A tryptophan in a loop, beside the open edge of a β-strand, marks a binding site on the LysM peptidoglycan-binding domain-containing protein of Microbacterium. Its partner here is a 66-residue minibinder. All structures are computed, and every verdict on binding is a prediction drawn from a modelled interface, not a measurement.

Target sequence: MTPRPNGTYIPGGGFGDCAESAYIHMGSQDGQAPTASLSGKLVDTGVREFAAGTPTLTEDGLIATYTVAPGDTPAAIGDRFCIWNGMSLTTLNGIPGSTAIQPGQVLVLDPAAVPGFVFDYPYDD

Starting binder: HIREYFDPDGKTGEVLVEKPDGRALKAILKNRRLRLYAEDGREVFNFRVKSLEIAKRIVRDWAEYL

The two are predicted to dock like this:
């Protein structure tokens, strides 16, 4: 891989079937509750092996959640919805890397699209 | 391709993981705060961490799903 100045050579930041990536940003300031937000646009690029679950949309048509299907993986779900890294998705949903996602589990994809979303950060701090 | 550096005292460090398709993860540990960055410099993770062991676990998990 050729060194690149701050991402200048990566057009649009997209990979696979995605023209651009969406990014789930998460963090906490000292003394503050954890926060999370989505930048970019979620695009459902279609059902695929290991990402065969069902999204739920808001009334306005925004992708909000995803119900895990048997055999799904965070990496494939991320790829389907153009999310940069599947661990950001699991972390957003309170699932540490040592814990597998389960069929029927409902994952928030866009915290702004889910009224009352509470970020339950899964690692000790 | 993975490049790692950790200070001997385990309190600061940097990890860079790069995939052939151009995806990358840069992790910086400093002052008990772990920051993760995408290939274009976007900060996607910024939390205090209780220990170096927890920081390394997070970085390993995120690198696996890169």
């Amino acid at each position: 891989m050729t060194p690149r100045p701050n991402g200048t050579y990566i057009p649009g930041g997209g990979f696979g079937d995605c023209a651009e990536s969406a990014y789930i940003h998460m963090g906490s300031q000292d003394g503050q509750a954890p926060t999370a937000s989505l930048s970019g646009k979620l695009v459902d690029t279609g059902v695929r092996e290991f990402a065969a679950g069902t999204p739920t949309l808001t009334e306005d048509g925004l992708i909000a959640t995803y119900t895990v299907a048997p055999g799904d993986t965070p990496a494939a779900i991320g790829d389907r919805f153009c999310i940069w890294n599947g661990m950001s998705l699991t972390t957003l949903n309170g699932i540490p890397g040592s814990t597998a996602i389960q069929p029927g589990q409902v994952l928030v994809l866009d915290p702004a699209a889910v009224p009352g979303f509470v970020f339950d950060y899964p690692y000790d701090d | 391709h993975i490049r790692e550096y950790f200070d001997p005292d385990g309190k600061t460090g940097e990890v860079l993981v790069e995939k052939p398709d151009g995806r990358a993860l840069k992790a910086i540990l400093k002052n008990r705060r772990l920051r993760l960055y995408a290939e274009d410099g976007r900060e996607v993770f910024n939390f205090r961490v209780k220990s170096l062991e927890i920081a390394k676990r997070i970085v390993r998990d995120w690198a696996e799903y890169l």

That tryptophan is the target's Trp84. The binder's fifth strand pairs with the target's backbone at Met26 and Ser28, while its helix lies against the target's Trp84, Met87 and Tyr123. Each mutant is made from the best design so far and judged against it, and its swaps are kept only if it does better.

Swapping Arg33 to Lys, Tyr37 to Glu and Phe45 to Arg is predicted to be very harmful. Beforehand, Arg33 forms a salt bridge with the target's Asp30, Tyr37 grazes Trp84, and Phe45 rests on Met26 and Tyr121. The mutant cannot be placed reliably. A charge in Phe45's hydrophobic seat is a plausible cause, though the swaps cannot be separated.

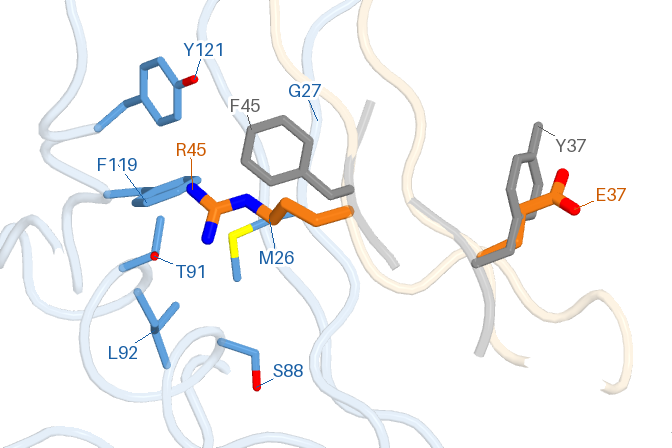
Tyr37 to Glu and Phe45 to Arg, overlaid on the earlier pose near target Met26 and Tyr121, with old side chains gray, new ones orange and target residues blue. Each close-up shows one of several predicted models, with close polar atoms joined by dashes; the text counts only contacts that most of the models share.

With Arg42 to Thr, Asp61 to Leu and Tyr65 to Gln, the predicted effect is positive, and all three are kept. Thr42 stays on the target's Tyr23. Leu61 meets the target's Met87 with a hydrocarbon, probably a better match for methionine than a carboxylate. Gln65 leaves the target's Pro74 and Ala75, retains Met87 and hydrogen-bonds to Ser98. The binder's Asp40 also gains a hydrogen bond to Tyr23, so the benefit has several possible sources.

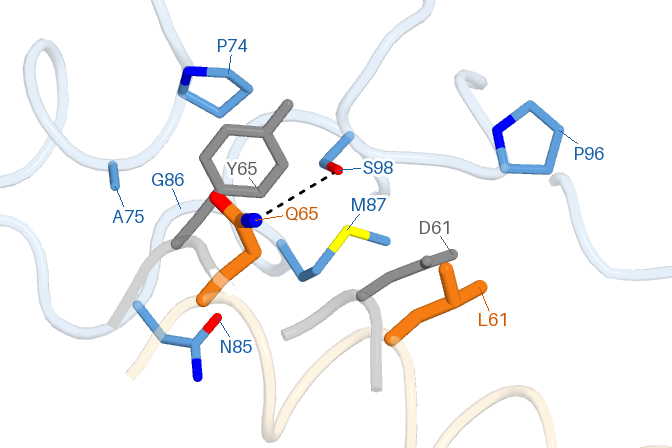
Tyr65 to Gln and Asp61 to Leu, with target Pro74, Ala75, Met87 and Ser98.

Arg23 to Ile makes the design less likely to bind, by the model. The arginine pairs with the target's Asp79, whereas isoleucine finds no lasting partner. This position may need a long, polar side chain to reach the target.

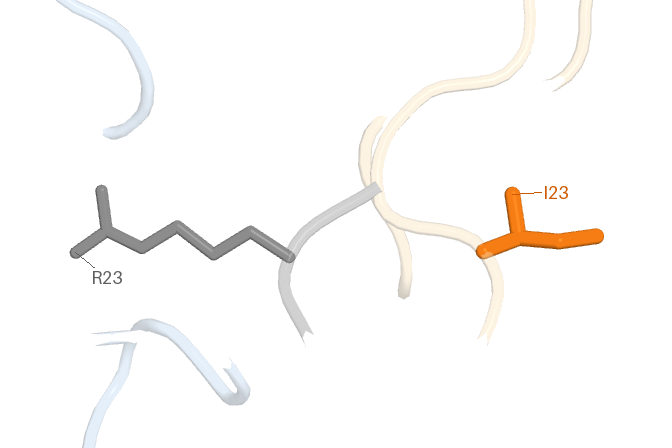
Arg23 to Ile, with the old binder overlaid on the new pose and no target residue near enough to draw.

The mutant carrying Leu25 to Ala, Arg33 to Trp and Ile54 to Leu has a strongly negative predicted effect. Ala25 still touches the target's Trp84, and position 54 moves from the target's Asp125 to Tyr123. Trp33 only brushes the target's Ser28 and Asp30, giving up arginine's hydrogen bond and salt bridge. Those losses may contribute, as may the weakened hold of the binder's Glu39 and Val44 on Trp84.

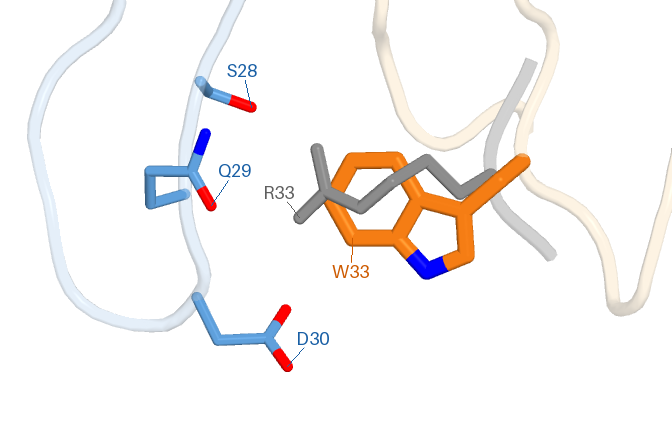
Arg33 to Trp beside target Ser28, Gln29 and Asp30.

Together, Phe47 to Tyr, Lys50 to Asn and Gln65 to Phe are predicted to be harmful. Phe47 fills a pocket lined by the target's Met26, Gly27, Ser28, Pro34, Phe119 and Tyr121. Tyrosine loses Met26 and Phe119, perhaps because its hydroxyl fits poorly there. Asn50 drops lysine's hydrogen bond to the target's Asp125 backbone, while Phe65 trades the bond to Ser98 for packing around Pro74 and Ala75.

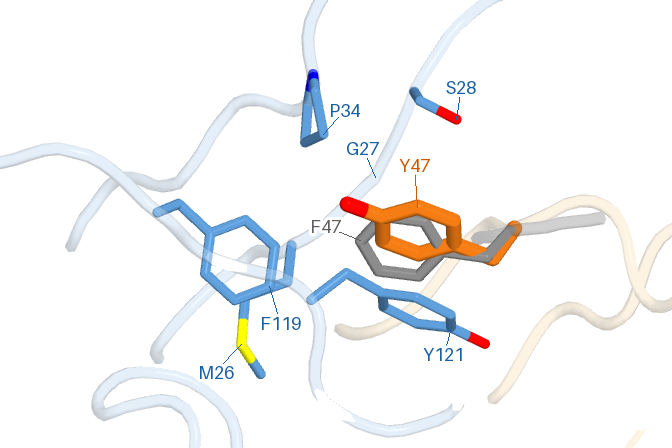
Phe47 to Tyr among target Met26, Pro34, Phe119 and Tyr121.

After Arg33 to Ile, Lys50 to Gln and Leu66 to His, the model finds binding far less likely. The old residues touch the target's Asp30, Asp125 and Trp84 respectively, and no dependable arrangement emerges for the new ones. Removing positive charges from beside acidic target loops may be part of the cost.

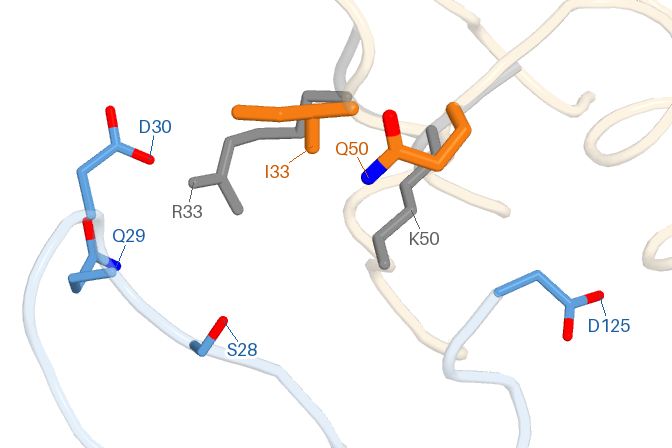
Arg33 to Ile and Lys50 to Gln, overlaid on the earlier pose near target Asp30 and Asp125.

Phe6 to Tyr, Thr12 to Asn and Ile54 to Gln are predicted to be helpful, giving a new best design so far. Positions 6 and 12 make no lasting target contact before or after. Where Ile54 simply leans on the target's Asp125, Gln54 lies against Tyr123 and hydrogen-bonds to its backbone and to Asp124. The binder's Arg57 also bonds to that backbone, although its Arg23 loses the salt bridge. An amide, both donor and acceptor, seems suited to this polar tail, but it is not tested alone.

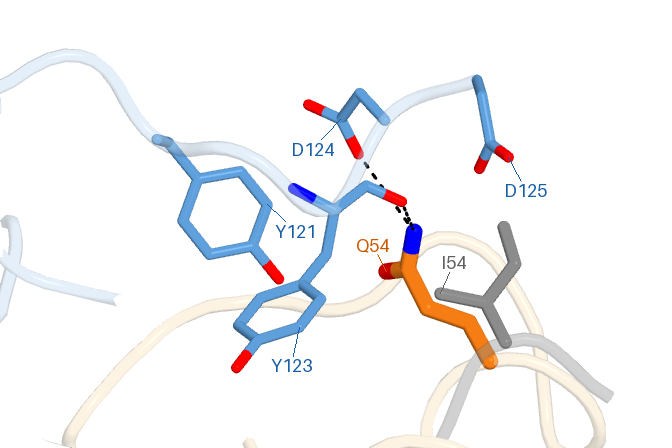
Ile54 to Gln beside target Tyr121, Tyr123, Asp124 and Asp125.

For Arg23 to Trp, the predicted effect is strongly negative. Arginine now lies on the target's Phe15 and hydrogen-bonds to Ser21. Tryptophan keeps neither contact, and the binder's Glu39 loses its bond to the target's Trp84. As with isoleucine, a hydrophobic group appears unable to replace arginine's flexible reach.

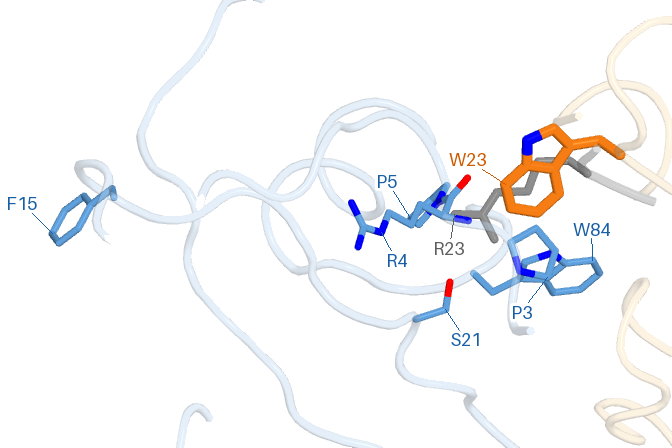
Arg23 to Trp near target Phe15, Ser21 and Trp84.

The swap of Glu39 to Val is predicted to be harmful. Glutamate hydrogen-bonds to the target's Trp84, while valine settles against Tyr9 instead. The lost bond probably outweighs the new packing, though the binder's Gln54 also lets go of the target's Asp124.

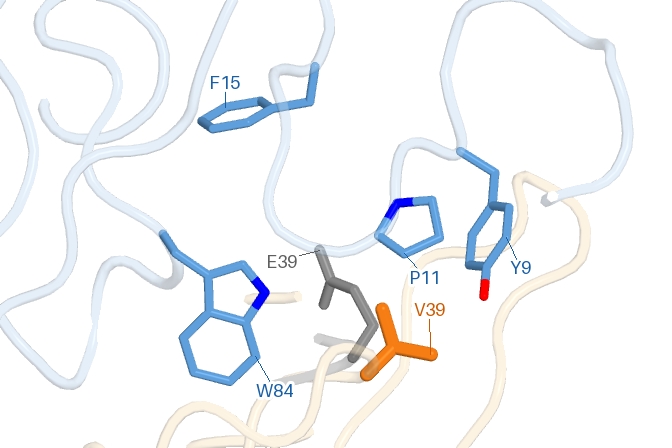
Glu39 to Val with target Tyr9, Phe15 and Trp84.

A mutant with Asn46 to Glu, Val49 to Ser and Ile58 to Pro is much less likely to bind, by the model. Asn46 pairs its backbone with the target's Met26 and Ser28, Val49 skims Tyr121, and Ile58 rests on Tyr123. The mutant's placement is too uncertain to show new contacts. Proline may disrupt the helix, and Glu46 adds negative charge opposite an already acidic target.

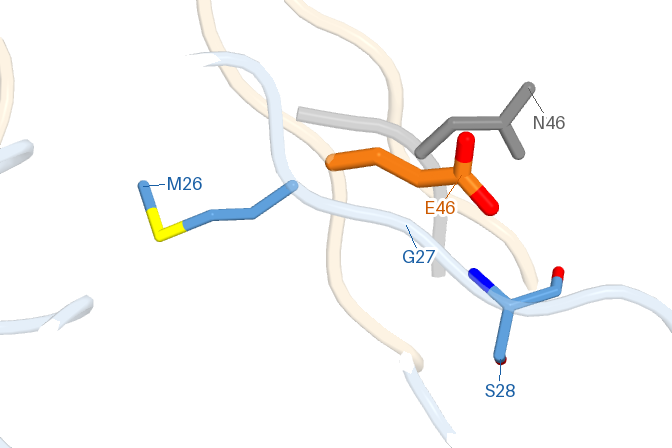
Asn46 to Glu, overlaid on the earlier pose beside target Met26, Gly27 and Ser28.

Combining Asp21 to Ser, Ala38 to Trp and Phe47 to Met is predicted to be very harmful. Position 21 has no stable contact either way. Trp38 extends beyond alanine's footprint to the target's Asn85 and Met87, while Met47 loses the target's Phe119. The binder shifts, and its Arg23, Val44 and Gln54 all lose packing. Added bulk may make local contacts at the expense of the wider fit.

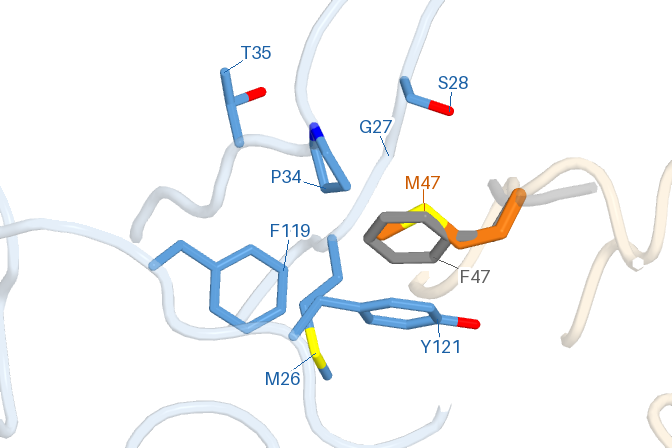
Phe47 to Met among target Met26, Pro34, Phe119 and Tyr121.

His1 to Met has a positive predicted effect and is carried forward. Neither residue engages the target steadily, and the only contact change is that the binder's Leu66 eases off the target's Trp84. The contacts do not explain the gain.

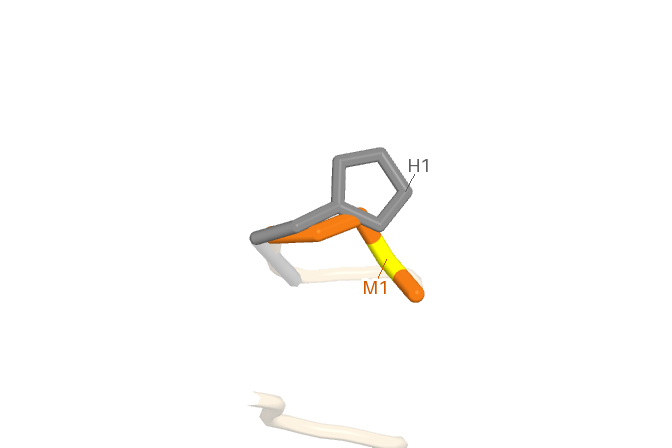
His1 to Met, with no target residue near enough to draw.

Glu43 to Thr, Val49 to Met and Gln54 to His leave the design far less likely to bind, by the model. Thr43 preserves the backbone bond to the target's His25, and position 49 still only skims Tyr121. His54 stays against the target's Tyr123 but lacks glutamine's hydrogen bonds to the tail. This loss is a likely contributor, alongside that of the bond from the binder's Asp40 to the target's Tyr23.

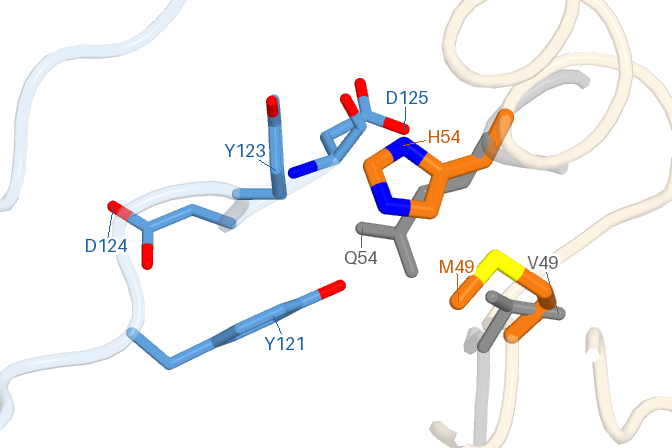
Gln54 to His and Val49 to Met near target Tyr121, Tyr123 and Asp124.

The predicted effect of Leu61 to Val is negative. Both side chains touch the target's Met87, but the binder's Gln54 stops packing against the target's Tyr123. Valine is shorter and less comfortable in a helix, which may loosen the fit along this face.

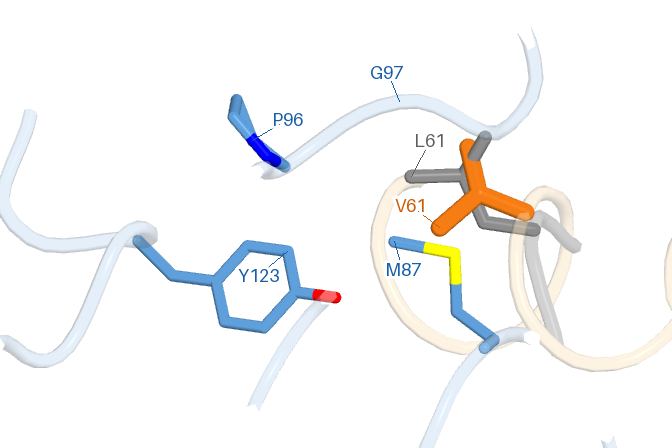
Leu61 to Val with target Met87, Gly97 and Tyr123.

Swapping Gly22 to Asn, Phe45 to Tyr and Phe47 to Ser is predicted to be very harmful. Asn22 picks up the target's Met1, and Tyr45 adds a hydrogen bond to the target's Tyr121. Ser47, however, keeps only Tyr121 from the whole pocket that phenylalanine fills. The vacancy, together with lost contacts to the target's tail, probably outweighs the additions.

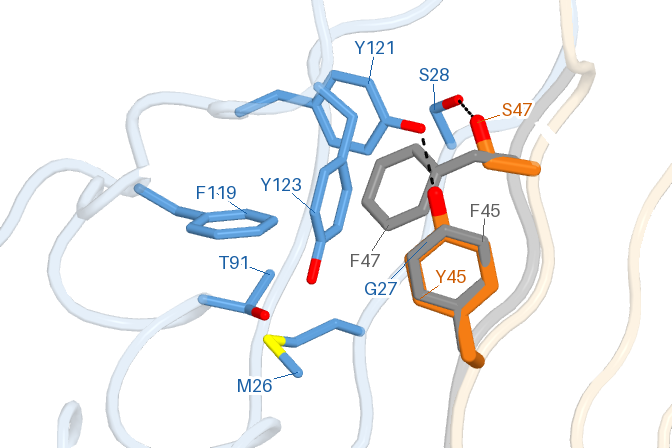
Phe47 to Ser and Phe45 to Tyr among target Met26, Phe119, Tyr121 and Tyr123.

With Ala24 to Ile, Ile58 to Gln and Leu66 to Tyr, binding is much less likely, by the model. Position 24 remains at the fringe of the target's Trp84, Gln58 largely withdraws from Tyr123, and Tyr66 reaches Met87. The binder moves, and its Glu39 and Val44 lose Trp84. Both the polarity at 58 and the bulk at 66 could be responsible.

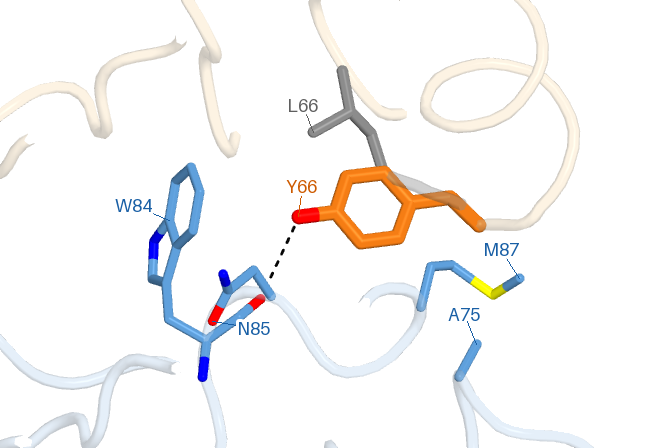
Leu66 to Tyr near target Trp84, Asn85 and Met87.

Glu39 to Lys, Lys50 to Arg and Gln54 to Glu have a negative predicted effect. Lys39 forfeits the bond to the target's Trp84, and Arg50 only grazes the target's Asp124, where lysine sits closely. Glu54 hydrogen-bonds to the target's Tyr121 in place of Tyr123 and Asp124, possibly because the acidic tail repels it.

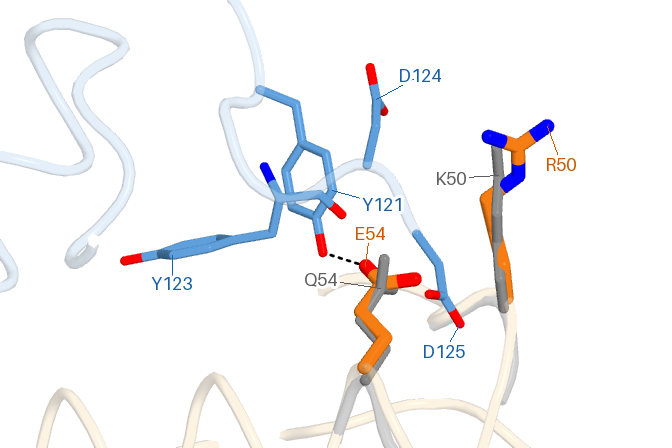
Gln54 to Glu and Lys50 to Arg beside target Tyr121, Tyr123, Asp124 and Asp125.

The best design overall carries His1 to Met, Phe6 to Tyr, Thr12 to Asn, Arg42 to Thr, Ile54 to Gln, Asp61 to Leu and Tyr65 to Gln. Its interface is modelled with confidence, and it is predicted to be far more likely to bind than the starting design.

Final binder: MIREYYDPDGKNGEVLVEKPDGRALKAILKNRRLRLYAEDGTEVFNFRVKSLEQAKRIVRLWAEQL

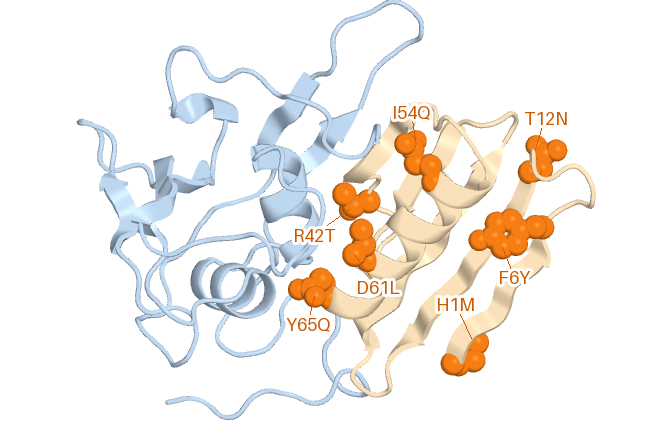
The final complex, with the target pale blue, the binder pale orange and side chains that differ from the start as orange spheres.

The predictions favor a binder that pairs its backbone at 44 and 46 with the target's strand edge and surrounds it with hydrophobic packing. Binder Phe47 fills the pocket between target Met26 and Phe119, binder Phe45 and Ile58 cover the tail's tyrosines, and binder Ala38, Val44, Leu61 and Trp62 meet the target's Trp84 and Met87 patch. Val44 and Trp62 are never swapped, so their roles rest on contacts alone.

Around this core, the favored binder residues are polar: Arg33 for the target's Asp30, Glu39 for Trp84, Arg23 near Phe15, and Lys50 and Gln54 for the acidic tail. Single swaps argue against hydrophobic replacements at 23 and 39 and against valine at 61. Combined swaps suggest, less directly, avoiding replacements for Arg33, Phe47 or Gln54, charge at 45, bulk at 38, and proline or a polar side chain at 58.